The target is a lysozyme from Actinomadura, an enzyme of the family that cuts bacterial cell walls. The binder is a small helical protein, a minibinder. Every structure and every statement about binding on this page is computed; nothing here has been measured.

Target sequence: MEASLIYGVDVASYQGEPDWKAVFGDGIRFAFSKVTESTGYTNPTWAHNRAGMLALGSEFLPGAYHFLHGGDGAAQARYFLDKAGDVSSFAVALDVEASGADAATARAWVAEFKERTGGHPVIGYYPRWYWEQTGRPDLGFFDTVWQSHYVNGSGSPESLYAKVPASWWTSFGGEPISVLQFSSSGTVRGISGPCDVNAHRGGLAELKALALGRGEDDMPEYVSVGVDTPQELPPNQWVTVDFGKEYADGSHHHWNRGGPSVVVGPARYSLAANVRVSGLPKGVELQARAIENAEDGSGYEAGPIAEYTASDGDTFVHYALPADTVRDGYRVRFQVVQYGTAPARIVGGTAKAFAWPE

Starting design: MEKIDLRERFRDLRTREEIEEELAELEEELRERFGENEFFREMKALIEELREEIVDRPGDRNKINFYVRRLEHVIGRGEDDLEQ

Co-folded model of the target and the binder:
Amino acid sequence: MEASLIYGVDVASYQGEPDWKAVFGDGIRFAFSKVTESTGYTNPTWAHNRAGMLALGSEFLPGAYHFLHGGDGAAQARYFLDKAGDVSSFAVALDVEASGADAATARAWVAEFKERTGGHPVIGYYPRWYWEQTGRPDLGFFDTVWQSHYVNGSGSPESLYAKVPASWWTSFGGEPISVLQFSSSGTVRGISGPCDVNAHRGGLAELKALALGRGEDDMPEYVSVGVDTPQELPPNQWVTVDFGKEYADGSHHHWNRGGPSVVVGPARYSLAANVRVSGLPKGVELQARAIENAEDGSGYEAGPIAEYTASDGDTFVHYALPADTVRDGYRVRFQVVQYGTAPARIVGGTAKAFAWPE
Amino acid sequence: MEKIDLRERFRDLRTREEIEEELAELEEELRERFGENEFFREMKALIEELREEIVDRPGDRNKINFYVRRLEHVIGRGEDDLEQ
């Protein structure tokens, strides 16, 4: 797998009021804006930055930070929360660099913040040299670290990042580094003058999972498909159900033009499927199952069988597979069989799934 | 009031003498702008810390940039306070 890299910025009042559409258009995908410092200062550009970042939508990770002073860390966390507004969708960072601010004060801030937010993650901003000079404290109370180590020169985030050695990503304080601030002399459209530029080795979804604790990669992909064309169901033959109607398939688990695929691997998934069968005499036995096979049909594996008996009128088959996996290169499909003496027809049905890609 | 462009002022300075000259000029500018208020005292303390850090390693860009960024935070707070 090819390594991903995304760029971010961080800003305070000194950067004025960025044009966030231009910042996004220049390739920036995450940012941290200062909100508060100590117990008495609020960044006057926070409202502009908050609104601008939120307006960029789901392809951008908005962020907020507090500049920590020594003294009462818990009081500073309460002040941050009072001024920040709802930050449940924000990356939240604690900037530990002021004289007198130490790991004990930072720990108190994090504890209070997490108590009040139900455990929302906190990113700890720390340059490695500063951590070394301040006694190499354990940083395990942070969820991840935002390291600061600068290359020389000025320019675009891409041109500056080309100078970053891989060793600057080496963990310290007992925590992984997820963000590197690698220059204070970046040029980014929408920000006047030199700005702080940052990188994350990974994609936006991975960074969101770290920063939000909800895990954007923990959100399942939803599939909802249905039968739109009757399908023959001959006796004593397993039939793979074709779904010609897509109600939802934003992640492309099913073909746009119909077909049998419900989930594409690799994934964990949950499936609920049903069909309506016409033409079966009362008492005829039916079975249903999920199957897993490659796109070309090879590698066949059958899931658990469910059994049914035909009723007067149409027969309704309802199949549930609450948890299973599908392999890379394979697809989940749904099958039925009837054990009567004459053909019947699948005349309706749906398949609905949640898939967690792996 | 025009913001002080610290990053450009310190970007290419490499020797102790160059940095000390710039710090002295900056300190006087800040004193003229803020007087002896609490923000100026914090700025002055940071300038003294940077003076100490450059004694042995005046070309250490990480430390210079670190203190320039810290000064920006204090100056920004001080400017915002003056505007209220």

The binder sits on the target mainly through helix 4, with help from its N-terminal loop and helices 1 and 3. In the middle of helix 4, binder F66 packs against target E97, P127, W129 and Y130. Beside it, binder R69 forms salt bridges with target D10, E97 and D196, and binder R70 contacts E97 and S99. Further along, binder H73 reaches target K34, Y65 and F67, and binder R77 pairs with target E37. At the N-terminus, binder K3 and I4 meet target Y14, while R7 in helix 1 pairs with D196. Each mutant below is compared with the parent, meaning the best design so far.

## Mutant 1: E42K/E49K/E53K

Our calculations indicate that E42K/E49K/E53K strongly disfavors complex formation with the target. All three mutations replace an acid with a lysine on binder helix 3. In the parent, E49 hydrogen-bonds to target S99, E53 only grazes target Q133, and E42 lies near target E37, a like charge. The mutant has no reliable predicted placement, so its new contacts can't be read. Losing the E49 bond may contribute, but K42 should ease a repulsion, and the contacts don't explain so large a drop. The parent stays.

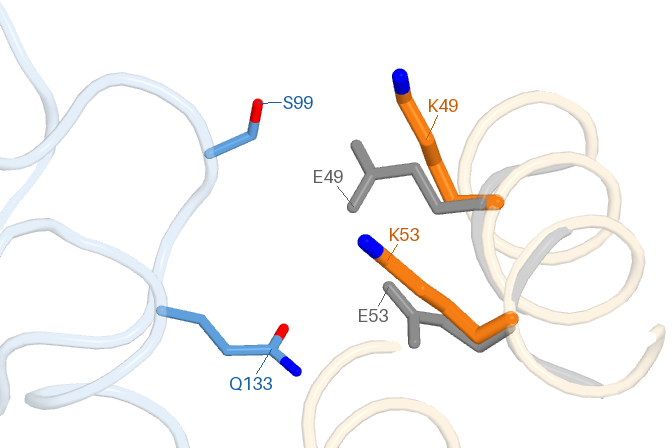
Close-up of E49K and E53K near target S99 and Q133, with the old side chains in gray, the new ones in orange and the target's residues in blue. Dashes in these pictures mark polar contacts in a single prediction; some don't hold up in repeat predictions, and the text doesn't count them.

## Mutant 2: E49A/R70D/R77F

Should E49A/R70D/R77F be adopted, the target is predicted to be held much more weakly. Parent E49 bonds to target S99, R70 on helix 4 contacts target E97 and S99, and R77 pairs with target E37 and packs on Y41. The model can't place this mutant with confidence either. A likely factor is charge: D70 would put an acid beside the acid E97, and F77 can't pair with E37. The mutations are not separated, and the parent stays.

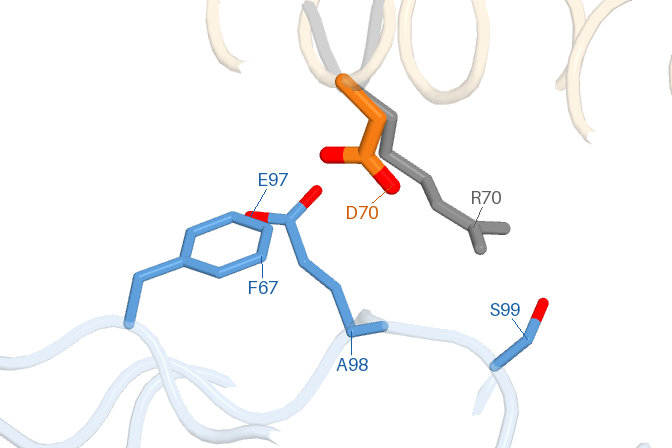
Close-up of R70D, laid onto the earlier design's pose, with target F67, E97, A98 and S99.

## Mutant 3: E8Y/N65S/R77Q

Swapping in E8Y/N65S/R77Q is expected to leave the binder a much weaker binder of the target. In the parent, E8 on helix 1 just brushes target P194, N65 on helix 4 packs on target Y150, and R77 holds its salt bridge with target E37. No dependable pose emerges for the mutant. Q77 is polar but uncharged, so losing the pairing with E37 is a plausible part of the cost, though the other two mutations may share it. The parent stays.

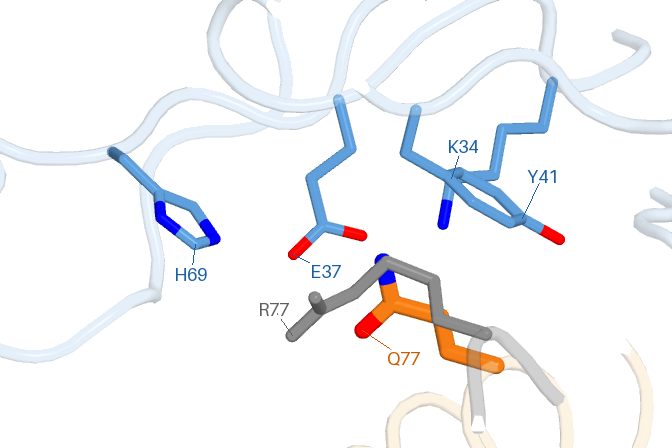
Close-up of R77Q with target K34, E37, Y41 and H69.

## Mutant 4: E53Q/E83R

Comment attached to E53Q/E83R: in the computed ranking, it seems to help binding. On helix 3, E53 merely skims target Q133, whereas Q53 hydrogen-bonds to it. Position 83, near the C-terminus, has no steady target contact before or after. The new bond between two neutral amide side chains may account for the gain, but E83R is not tested alone. Both mutations carry forward in the new parent.

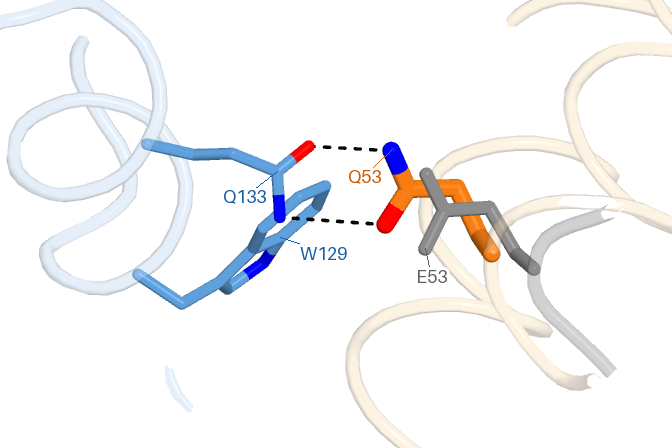
Close-up of E53Q with target W129 and Q133.

## Mutant 5: K3Y/R7L/G76S

K3Y/R7L/G76S — predicted call: much worse. Parent R7 forms a salt bridge with target D196, bonds to the backbone of S184 and packs on S184 and P194; L7 only grazes Y150, S184 and S185. Y3 loses K3's bond to the backbone of target Y14, and binder I75 no longer packs on Y14. Position 76 keeps the same faint contacts. New contacts from binder D5 to P194 and D80 to S13 don't compensate. Leucine has no charge to offer D196, which probably matters here. The parent stays.

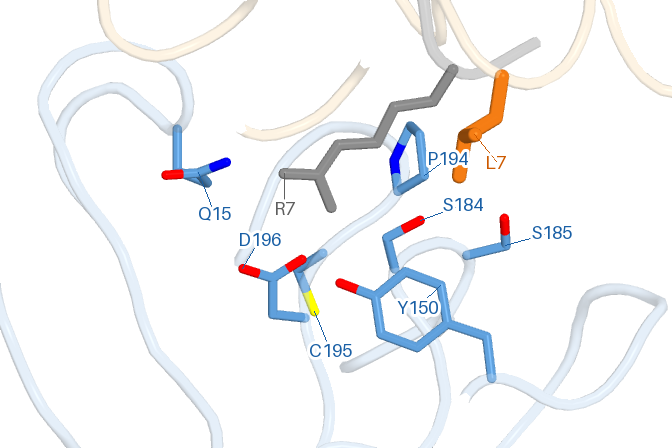
Close-up of R7L with target Q15, Y150, S184, S185, P194, C195 and D196.

## Mutant 6: E52K/K63V/N65L

Our calculations indicate that E52K/K63V/N65L is neutral toward complex formation with the target. On helix 4, V63 still packs on target W129 as K63 does, and L65 still packs on target Y150 as N65 does. Position 52 on helix 3 has no steady contact either way. Binder R61 gains a hydrogen bond to target N152, with no visible benefit. The largely preserved contacts fit the flat result: nonpolar side chains seem tolerable beside these aromatic residues. The parent stays.

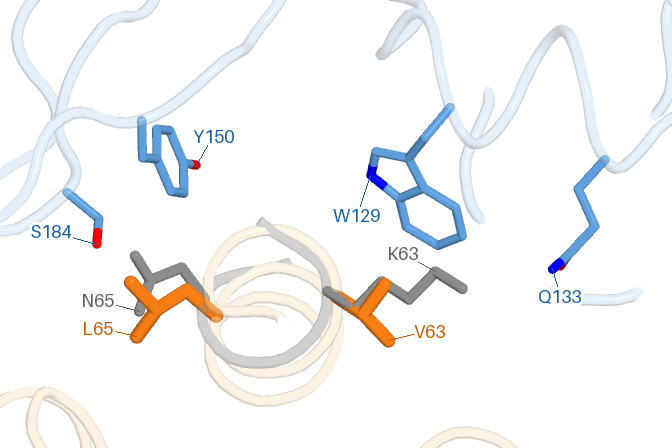
Close-up of N65L and K63V with target W129, Q133, Y150 and S184.

## Mutant 7: R57D/N65V/I75L

Should R57D/N65V/I75L be adopted, the target is predicted to be held more tightly. V65 keeps the packing on target Y150, and L75 keeps the packing on target Y14. Position 57, in the loop before helix 4, has no steady contact before or after. The new contacts lie elsewhere: binder E8 packs on target P194, R11 on S154, and R14 bonds to N152. These may underlie the gain, but the contacts don't show which mutation brings them. All three carry forward, and this is the new parent.

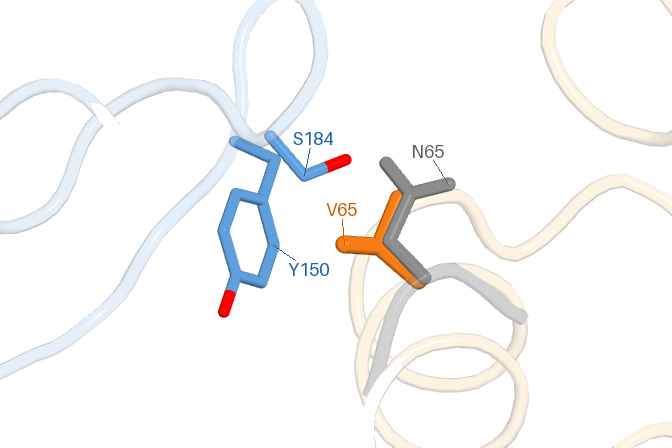
Close-up of N65V with target Y150 and S184.

## Mutant 8: E49L/R69K/D80T

Swapping in E49L/R69K/D80T is expected to leave the binder a much weaker binder of the target. Parent R69 bridges target D10, E97 and D196 and bonds to Y125; E49 bonds to S99; D80 bonds to Y41 and packs on P44. The mutant's pose is too uncertain to interpret. L49 can't hydrogen-bond through its side chain, which could hurt. K69 keeps the positive charge, so charge alone doesn't explain the result. The parent stays.

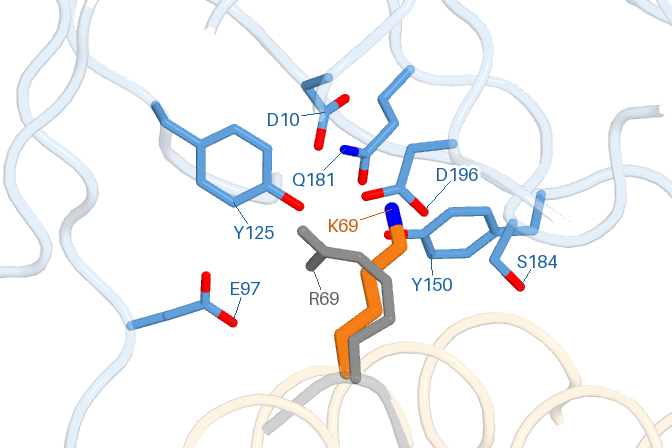
Close-up of R69K, laid onto the earlier design's pose, with target D10, E97, Y125, Y150, Q181, S184 and D196.

## Mutant 9: F66M/L75A/R77E

Comment attached to F66M/L75A/R77E: by the model's reckoning, it seems to hurt binding badly. Parent F66 packs among target E97, P127, W129 and Y130, L75 packs on target Y14, and R77 pairs with target E37. Again the model settles on no trustworthy placement. E77 would face E37 with a like charge, a probable penalty; the loss of an aromatic ring at 66 and of bulk at 75 can't be weighed separately. The parent stays.

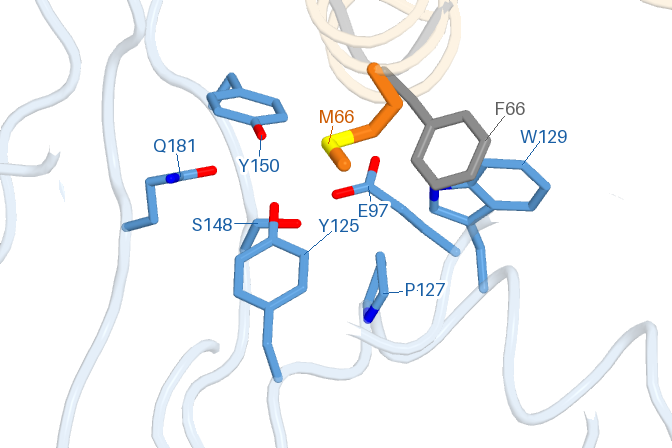
Close-up of F66M, laid onto the earlier design's pose, with target E97, Y125, P127, W129, S148, Y150 and Q181.

## Mutant 10: K63R/R69Y

K63R/R69Y — predicted call: much worse. R63 still packs on target W129. Y69 bonds to target Y65 and D95 and packs on E97, but gives up R69's salt bridges with D10, E97 and D196. Binder R11 also loses target S154, and E79 loses Y14. A neutral tyrosine can't balance that acidic cluster, the likeliest reason for the drop, although K63R is not ruled out. The parent stays.

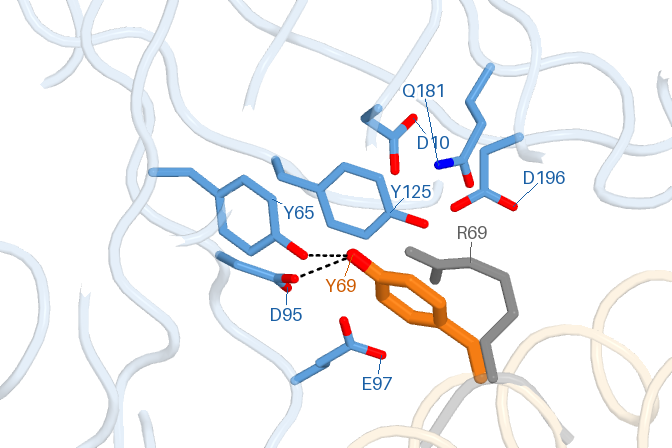
Close-up of R69Y with target D10, Y65, D95, E97, Y125, Q181 and D196.

## Mutant 11: N62T/V65H/R70Y

Our calculations indicate that N62T/V65H/R70Y disfavors complex formation with the target. T62 keeps its packing on target H149 and its bond to the backbone of Y150, but loses the bond to H149. H65 stays on Y150 and adds a bond to S184. Y70 leaves E97 for F67, A98 and the backbone of S99. Binder E79 also loses Y14. Giving up a positive charge beside E97 may outweigh the added bond. The parent stays.

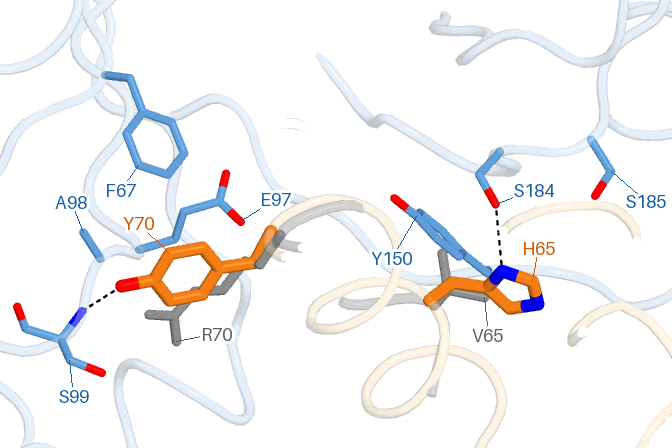
Close-up of R70Y and V65H with target F67, E97, A98, S99, Y150, S184 and S185.

## Mutant 12: I4A/L75A

Should I4A/L75A be adopted, the target is predicted to be held more weakly. Parent I4 makes a backbone hydrogen bond to target Y14; A4 packs on P194 instead. A75 only skims Y14, where L75 packs. Binder K3 and E79 lose contacts with Y14 too, and R11 loses S154. Alanine's small side chain offers Y14 little surface, which probably contributes. The parent stays.

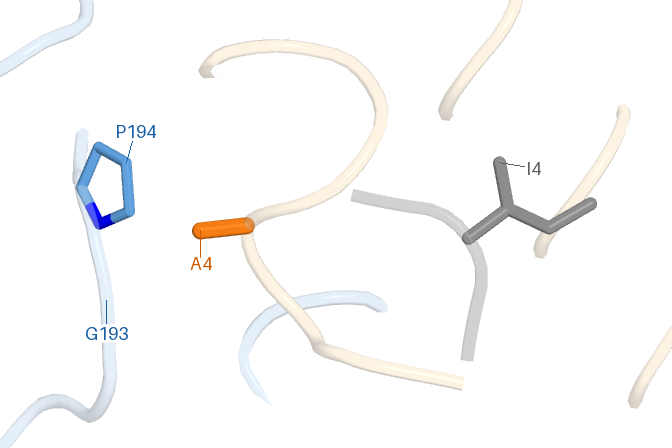
Close-up of I4A, with the old binder laid onto the new pose, near target G193 and P194.

## Mutant 13: K3E/I4V

Swapping in K3E/I4V is expected to leave the binder a weaker binder of the target. Neither E3 nor V4 keeps a steady target contact, so K3's bond to the backbone of target Y14 and I4's backbone bond to Y14 both vanish. Binder E79 leaves Y14 as well, while D5 gains packing on P194. The loss of this anchoring plausibly explains the result, but not which mutation causes it. The parent stays.

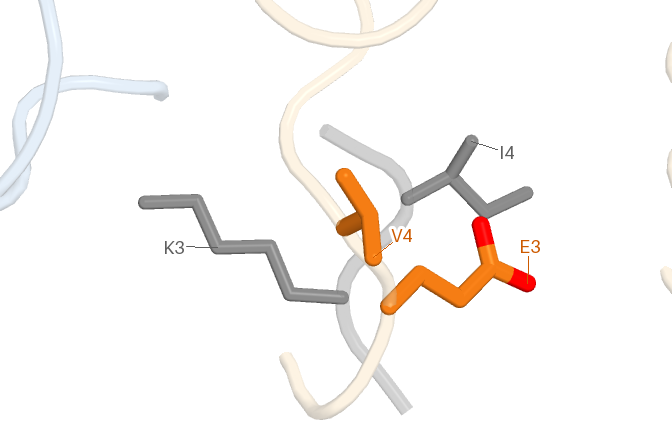
Close-up of K3E and I4V, with the old binder laid onto the new pose and no target residue close enough to be drawn.

## Mutant 14: Q53F/H73I/G76R

Comment attached to Q53F/H73I/G76R: on the computed evidence, it seems to hurt binding badly. Parent Q53 bonds to target Q133, H73 bonds to target K34 and packs on K34, Y65 and F67, and G76 lightly touches S13 and Y14. The mutant yields no pose worth reading. F53 and I73 can't hydrogen-bond through their side chains, a likely part of the loss; the share due to R76 is unknown. The parent stays.

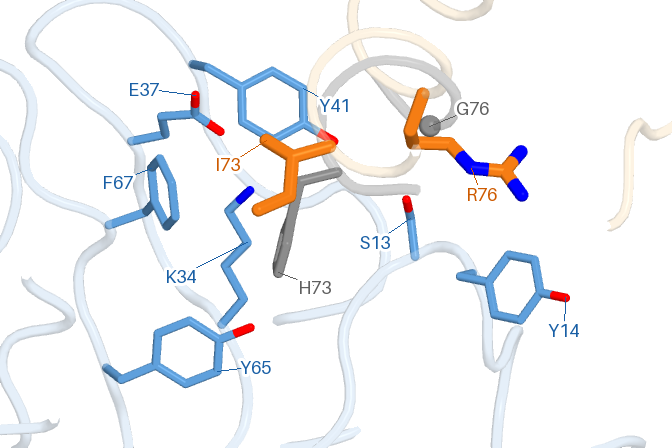
Close-up of H73I and G76R with target S13, Y14, K34, E37, Y41, Y65 and F67.

## The final design

The best design is therefore mutant 7, which carries E53Q/R57D/N65V/I75L/E83R relative to the start. It is predicted to be a far better binder than the starting design, with a confident modelled interface.

Final design: MEKIDLRERFRDLRTREEIEEELAELEEELRERFGENEFFREMKALIEELREQIVDDPGDRNKIVFYVRRLEHVLGRGEDDLRQ

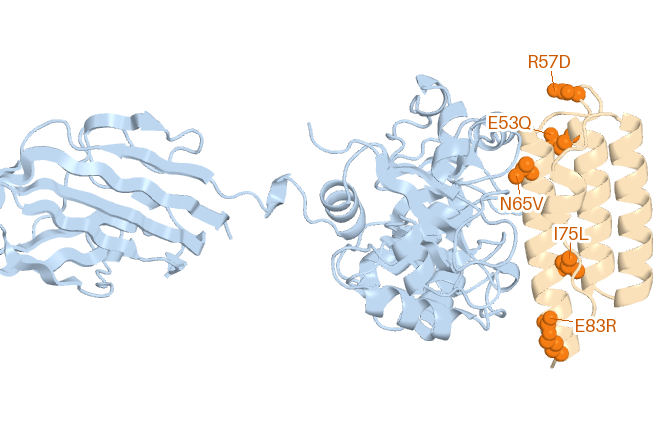
The whole final complex, with the target in pale blue, the binder in pale orange and the side chains that differ from the start as orange spheres.

## What this target wants from a binder

The predictions favor a binder whose helix 4 carries most of the interface. Positive charge suits the target's acidic patches: arginine at binder 69 faces D10, E97 and D196, arginine at 70 faces E97, arginine at 77 faces E37, and arginine at 7 faces D196. Every replacement tried at these positions comes out worse, always alongside other mutations; R69K suggests that charge alone may not be enough.

Next to target Y150, binder position 65 accepts valine or leucine, and valine is in the best design. Binder 75 favors a bulky nonpolar side chain against Y14; both mutants with alanine there lose. Phenylalanine at 66 and histidine at 73 are best kept, though each is tested only once, in company. At 53, glutamine suits Q133, while lysine and phenylalanine appear in losing mutants. Glutamate at 49, beside S99, is also safest left alone, as is the K3/I4 anchor on Y14.

What to avoid, on these predictions, is an acid facing E37 or E97, a neutral side chain in place of the arginines, and changes that loosen the N-terminal loop from Y14.